Q: The target is an OmpR/PhoB-type domain-containing protein from Sinorhizobium: MRGCLTPAEIRVFDKLLASGPEGIAKVDLSIHLFGDLGTAESKMNRTAKLVSRIRQKLDRYGYHIQRNPPLKHGVYRLIPEAA

The starting antibody Fv, with heavy (HC) and light (LC) chains each numbered sequentially, is: VH: QVQLQESGPGLVAPSQSLSITCTVSGFSDTVYTINWVRQPPGKGLEWLGMISFAGITLYNSALKSRLSISKDNSKSQVFLKMNSLHTDDTARYYCARELGGAFKYWGQGTTVTVSS VL: DIVLTQSPASLSASVGETVTITCRASGNIEDYLAWYQQKQGKSPQLLVYYASSLADGVPSRFSGSGSGTQYSLKINSLQPDDFGSYYCQHDYNTYTFGGGTKLEIK

The predicted pose of the binder on its target:
């Protein structure tokens, strides 16, 4: 239903896009999003929740977030999809 | 050291346009989002909009028709433009960078007065 | 869009008192809520993030609490340096500030 990304979702999308086809490790994404605000565990958990929330929205923008691509455990990457 | 610095026109006539520049320095992570916030004299903070590193923009829905945010990554500058100014647009305008959804870094702000 | 309703709009208190400022969200924002202090003529400064975590350098007499739609900022043992304005803010769906609370020392 809703198609617009929130500010938090834009931050995730922005970093995933900049990370290219190799993607970004979840821990590194969490450091990017939260810096020194929170514990490592808290930042990782918040990152996972945020990624979960935007997956549904990105399909209508022609993207998919792939989690744990083959041979790359703990990595997220942005996959363009055909319309 | 992290710095954001706003530069604007000071005094602008009604019905004209406002242009403010935010110059950003000192961030080791160059993939950042810049937010614009204003504060009329004696009043509260109002979020205006943001621009991401990739150029994705969001705007305050009440002001969207009059706002434009753009940037030049090579100069580390972000630009706010607001059209069709009213005296109610008199405010201190800030740029800010957030982490974790909180605005951790703020510029000093620049005051814009809209007056005949 | 989620609206933040901050109360009270203004508050007078004496040095040494404990005060509480509230922020009510029109929908669940979980704990994505921050508090800012703004002294007259200065930029806002982050006090609290994630509803209850203190930013670096913020005295422990400040505390944030709440979840869901109801949040509070508490200042114990009010000091002269604490007067100014306080704002809540969320980024769950959009960036929105509460209307602010002006804290004046009697």
């Amino acid at each position: 239903m809703r198609g617009c990304l929130t500010p938090a979702e834009i931050r995730v999308f922005d970093k995933l896009l900049a990370s290219g086809p190799e993607g970004i490790a979840k821990v590194d994404l969490s450091i990017h999003l939260f810096g020194d605000l929170g514990t490592a565990e808290s930042k990782m958990n918040r990152t996972a929740k945020l990624v979960s929330r935007i997956r549904q929205k990105l399909d209508r923008y022609g993207y998919h977030i792939q989690r744990n691509p083959p041979l790359k455990h703990g990595v997220y990457r942005l996959i363009p999809e055909a319309a | 050291q992290v710095q954001l610095q706003e530069s604007g026109p000071g005094l602008v006539a009604p019905s004209q346009s406002l242009s403010i520049t935010c110059t950003v320095s000192g961030f080791s992570d160059t993939v950042y989002t810049i937010n614009w916030v204003r504060q009329p004299p004696g009043k509260g903070l109002e979020w205006l909009g943001m621009i991401s590193f990739a150029g994705i923009t969001l705007y305050n829905s009440a002001l969207k028709s009059r706002l434009s945010i753009s940037k030049d990554n090579s100069k580390s500058q972000v630009f706010l433009k607001m059209n069709s100014l009213h005296t109610d647009d008199t405010a201190r305008y800030y740029c800010a960078r957030e982490l974790g959804g909180a605005f951790k870094y703020w510029g000093q702000g620049t005051t814009v007065t809209v007056s005949s | 869009d989620i609206v933040l309703t901050q109360s009270p709009a203004s508050l007078s208190a004496s040095v040494g008192e404990t005060v509480t400022i509230t922020c009510r969200a029109s929908g669940n924002i979980e704990d994505y809520l921050a508090w800012y202090q703004q002294k007259q003529g200065k930029s806002p400064q982050l006090l609290v993030y994630y509803a209850s975590s203190l930013a670096d350098g913020v005295p422990s007499r400040f505390s944030g609490s709440g979840s869901g739609t109801q949040y509070s900022l508490k200042i114990n043992s009010l000091q002269p340096d604490d007067f100014g304005s306080y704002y809540c803010q969320h980024d769950y769906n959009t960036y929105t500030f509460g209307g602010g609370t002006k804290l004046e020392i009697k």

A: All structures and binding effects here are computed predictions, not measurements.

Q: How would HC L58G with HC L99F change engagement with the target?

A: They weaken predicted engagement. In the parent sequence, HC L58 rests against target P7 and I10, and HC L99 against target F34, G35 and L37. The candidate has no reliable pose. Glycine may forfeit hydrophobic contact, or phenylalanine may crowd its site.

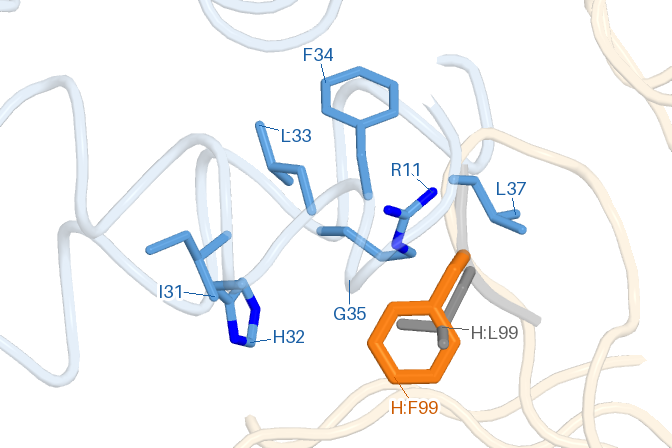
HC L99F near target F34, G35 and L37, with the old side chain gray, the new orange and target residues blue. These views use one predicted model apiece and draw its polar contacts as dashes; the text follows the consensus of the predictions, so the two can differ.

Q: Is a candidate with HC V31H, M50E and E98D stronger, weaker or unchanged?

A: Far weaker, as modelled, with no dependable pose. The parent's HC V31 meets target K15, A18 and H32, HC M50 covers target P7 and I10, and HC E98 salt-bridges target R11. Putting charge against a nonpolar patch or shortening the acid could hurt, but the swaps cannot be separated.

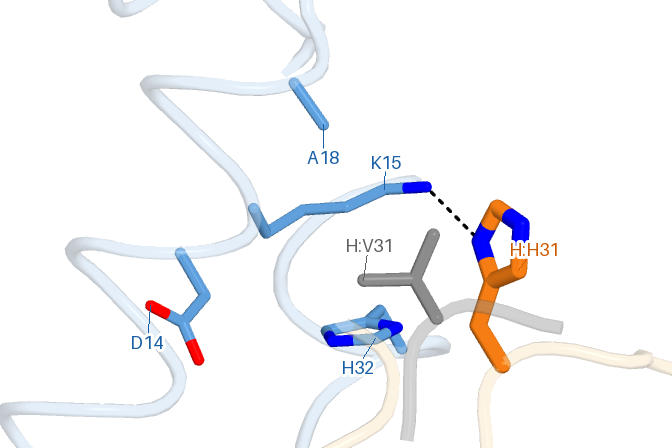
HC V31H beside target D14, K15, A18 and H32.

Q: Does LC T94S improve binding?

A: No, predicted binding stays about the same, and the swap is not kept. Either CDR-L3 residue only grazes target P7, so threonine's methyl seems dispensable.

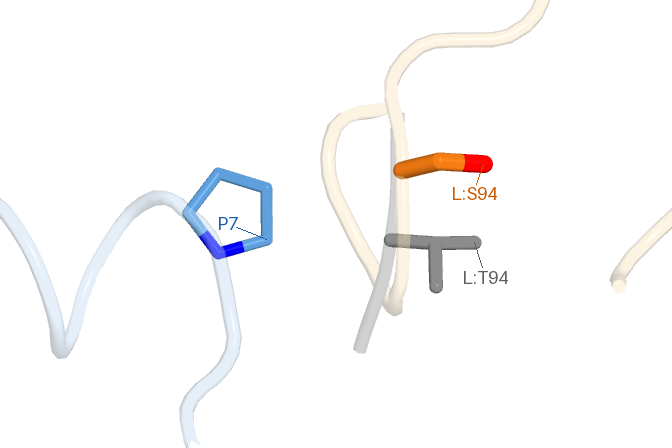
LC T94S beside target P7.

Q: Is HC V31Y with LC Y95D a downgrade?

A: Yes, a large predicted downgrade, leaving the pose uncertain. LC Y95 lies against target P7 and hydrogen-bonds to target R11, a double role that short aspartate probably cannot fill. Tyrosine may also be too bulky where HC V31 meets target K15, A18 and H32.

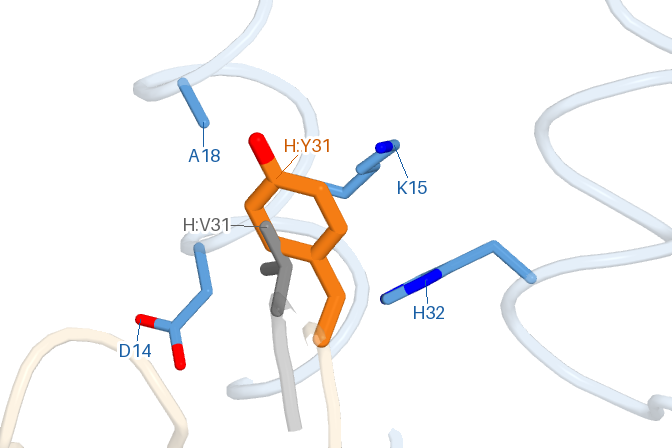
HC V31Y beside target D14, K15, A18 and H32.

Q: Does binding get worse or better with HC S52R, I56A and G101D?

A: Much worse, by prediction. HC S52 hydrogen-bonds to target D14, HC I56 covers target I10 and F13, and HC G101 skims target R11. No trustworthy pose emerges, but arginine may not fit despite its complementary charge, and alanine offers less hydrophobic surface.

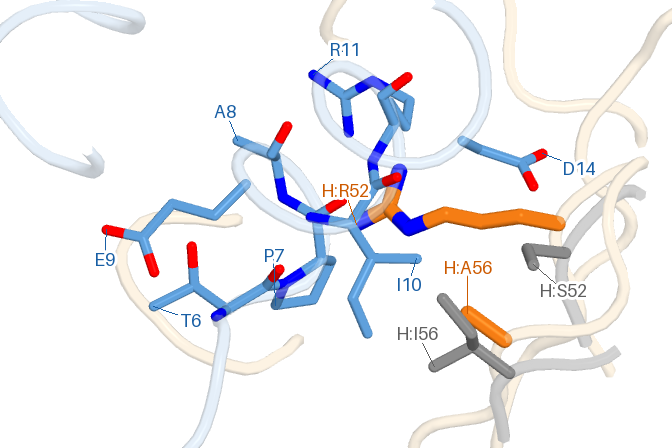
HC S52R and I56A overlaid on the parent's pose, near target I10, R11 and D14.

Q: Could LC Y49D give a tighter hold?

A: Yes, the modelled hold is tighter, and this becomes the parent sequence. The framework tyrosine touches target L37 and G38, hydrogen-bonding to the latter's backbone; aspartate retains only L37. Elsewhere, HC V31 and F53 gain packing with target D14, and HC A54 with target F13, while HC D29 loses its bond to target H32 and HC L99 leaves target F34 and G35. That resettling might explain the gain.

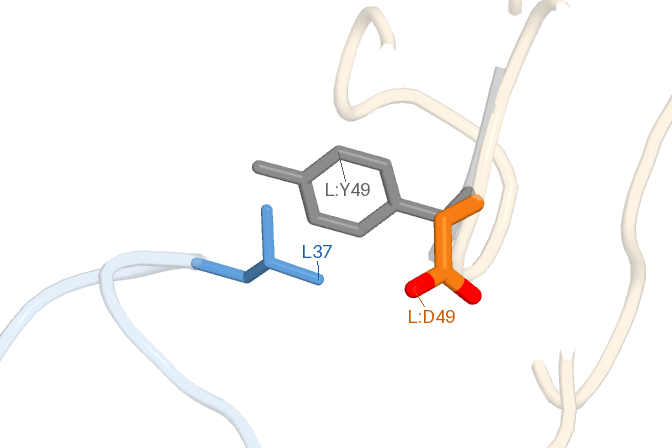
LC Y49D beside target L37, with the old binder overlaid on the new pose.

Q: How would LC D91N change engagement?

A: It weakens computed engagement. This CDR-L3 aspartate contacts target P7 and salt-bridges target R11, whereas asparagine only brushes them. The lost charge probably matters, outweighing hydrogen bonds regained from HC D29 and G100 to target H32 and L33.

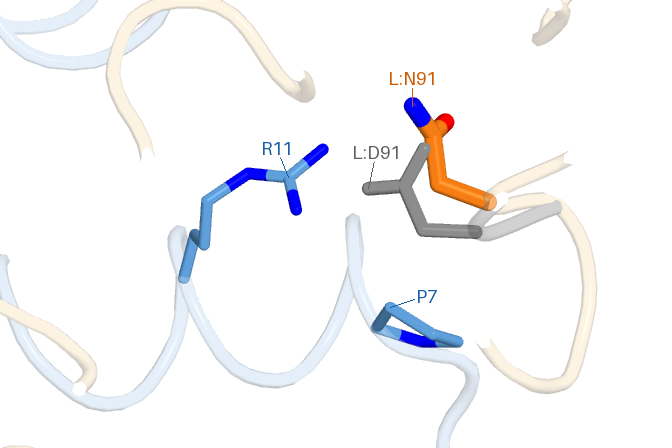
LC D91N beside target P7 and R11.

Q: Which bin fits HC Y32R, M50I and E98W together: stronger, weaker or unchanged?

A: Far weaker in the predictions, without a credible pose. HC Y32 has no lasting target contact, HC M50 touches target I10, and HC E98 pairs with target R11. Trading that salt bridge for a bulky ring is one plausible cause.

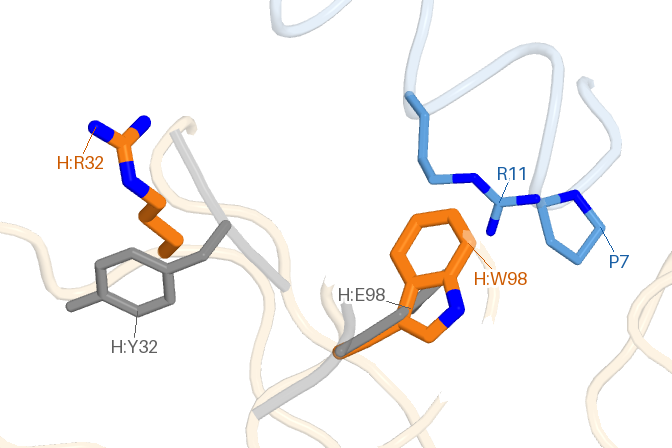
HC E98W and Y32R overlaid on the parent's pose, near target P7 and R11.

Q: Do HC G100A and LC N93R improve binding?

A: No, predicted binding is far worse, and the pose is unresolved. HC G100 lightly touches target R11 and L33, as LC N93 does target T6 and P7. Arginine might be unwelcome on a face bearing target R11 and R53, but neither swap is isolated here.

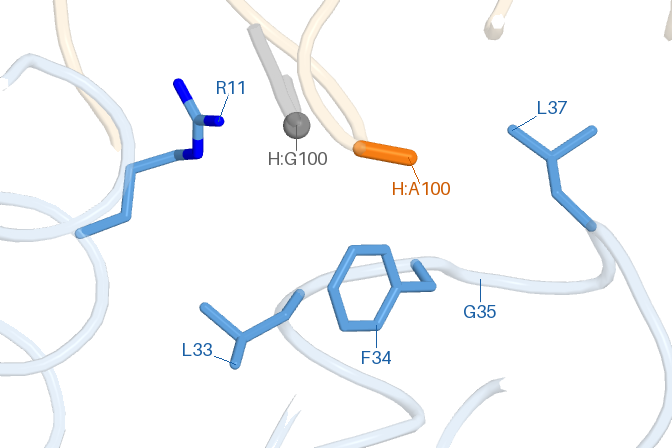
HC G100A near target R11, L33 and F34.

Q: Is HC T57L with LC T94S a downgrade?

A: No, a predicted upgrade, and both enter the parent sequence. Neither residue at HC 57 steadily contacts the target, and LC 94 still grazes target P7. HC M50 loses packing with target I10, as does LC D91 with target P7, so the contacts don't explain the gain. LC T94S alone is neutral in the starting sequence, which hints at a role for the leucine.

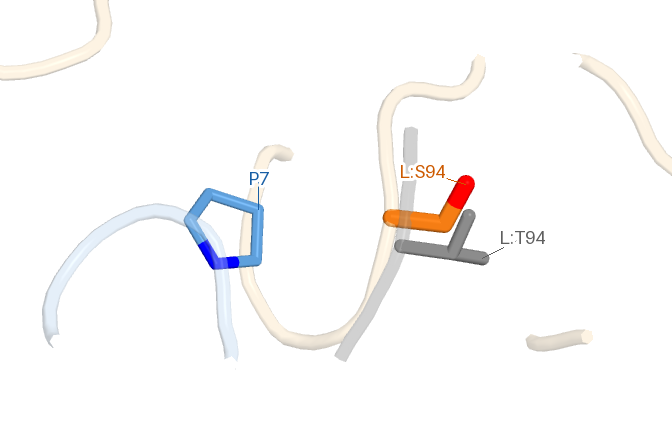
LC T94S next to target P7.

Q: Is binding worse or better with LC N93D?

A: Better, according to the predictions, so it is kept. Both residues merely skim target P7, leaving no contact to explain it. Longer-range attraction to the target's arginines would fit both this result and the setback involving LC N93R.

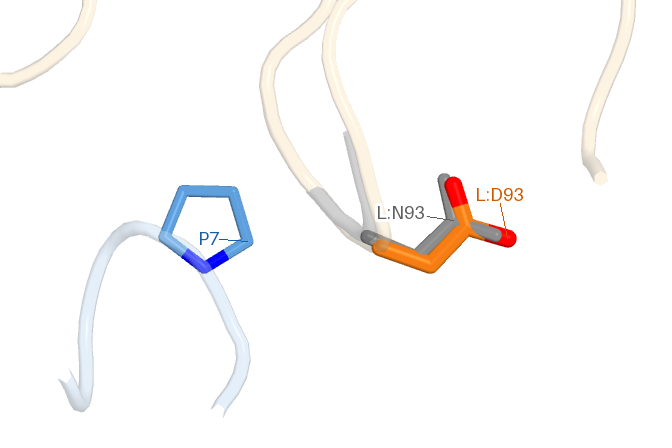
LC N93D beside target P7.

Q: Could HC G100A, HC K104Q and LC D49Y tighten the hold?

A: Yes, a tighter hold is expected, and all three carry forward. HC A100 adds target F34 to its faint contacts, while HC 104 has no steady partner before or after. The restored LC Y49 gives up target L37 and brushes target F34, G35 and D36. LC Y50 gains target F34 and K43, and LC E30 gains a backbone hydrogen bond to target R46. No single swap earns the credit, though HC A100 is evidently tolerated here.

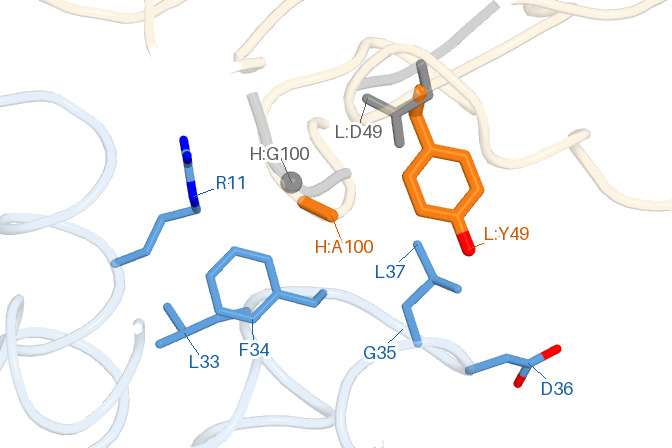
HC G100A and LC D49Y near target L33, F34, G35, D36 and L37.

Q: How would LC Y32W change engagement?

A: Modelled engagement is essentially unchanged, so the parent sequence stays. In CDR-L1, tryptophan keeps tyrosine's contact with target A8 and also reaches target F34, without evident benefit.

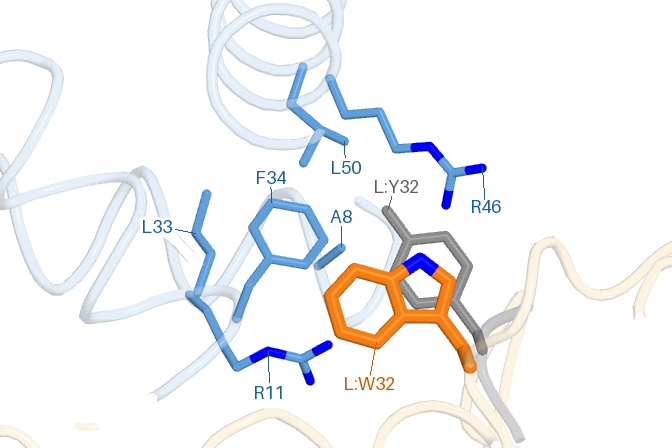
LC Y32W near target A8 and F34.

Q: Stronger, weaker or unchanged with HC V31I, HC A54S and LC S53M?

A: Weaker, as computed. HC I31 trades target D14, K15 and H32 for A18, and HC S54 adds a hydrogen bond to target D14. LC 53 stays against target L37, while LC Y50 shifts its packing from target R46 to L37. The lost packing may outweigh the added bond.

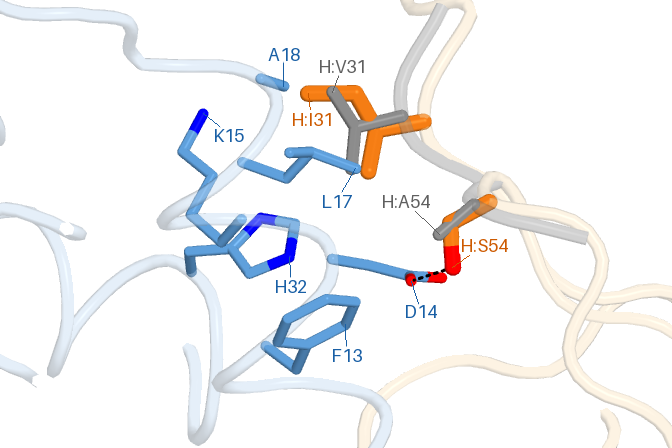
HC V31I and A54S near target F13, D14, K15, A18 and H32.

Q: Does HC S52D improve binding?

A: No, predicted binding drops sharply, with no convincing pose. This CDR-H2 serine hydrogen-bonds to target D14, and aspartate likely replaces that bond with repulsion between two acids.

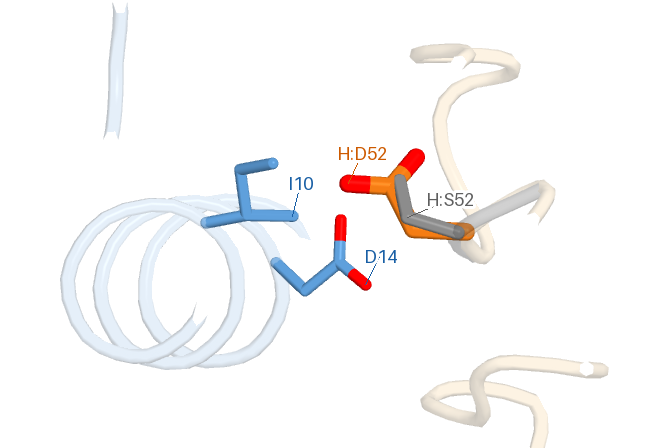
HC S52D overlaid on the parent's pose, near target I10 and D14.

Q: Which design is best overall?

A: The one carrying HC T57L, G100A and K104Q with LC N93D and T94S. It is predicted to bind far better than the start, with moderate confidence in its interface.

Its sequence is: VH: QVQLQESGPGLVAPSQSLSITCTVSGFSDTVYTINWVRQPPGKGLEWLGMISFAGILLYNSALKSRLSISKDNSKSQVFLKMNSLHTDDTARYYCARELAGAFQYWGQGTTVTVSS VL: DIVLTQSPASLSASVGETVTITCRASGNIEDYLAWYQQKQGKSPQLLVYYASSLADGVPSRFSGSGSGTQYSLKINSLQPDDFGSYYCQHDYDSYTFGGGTKLEIK

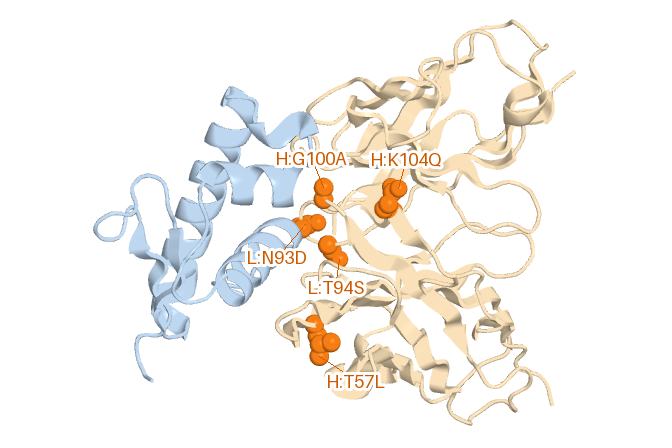
The whole final complex, with the target pale blue, the binder pale orange and side chains that differ from the start as orange spheres.

Q: What does this target want from a binder?

A: The predictions favor acids facing its arginines: HC E98 and LC D91 at target R11, and LC E30 at target R53. Single swaps support an acid at LC 91 and 93, and serine over aspartate at HC 52, which joins the HC F53 and A54 backbone in bonding to target D14.

They also favor nonpolar cover from HC M50, I56 and L58 and LC Y95 across target P7, I10 and F13. Compact HC V31 sits against target K15 and H32, and aromatic LC Y50 against target F34, K43 and R46.

They argue against placing an acid opposite target D14 or neutralizing the partners of target R11. Less certainly, since the evidence comes from combined swaps, they disfavor enlarging HC 31, stripping the nonpolar cover or putting arginine at LC 93.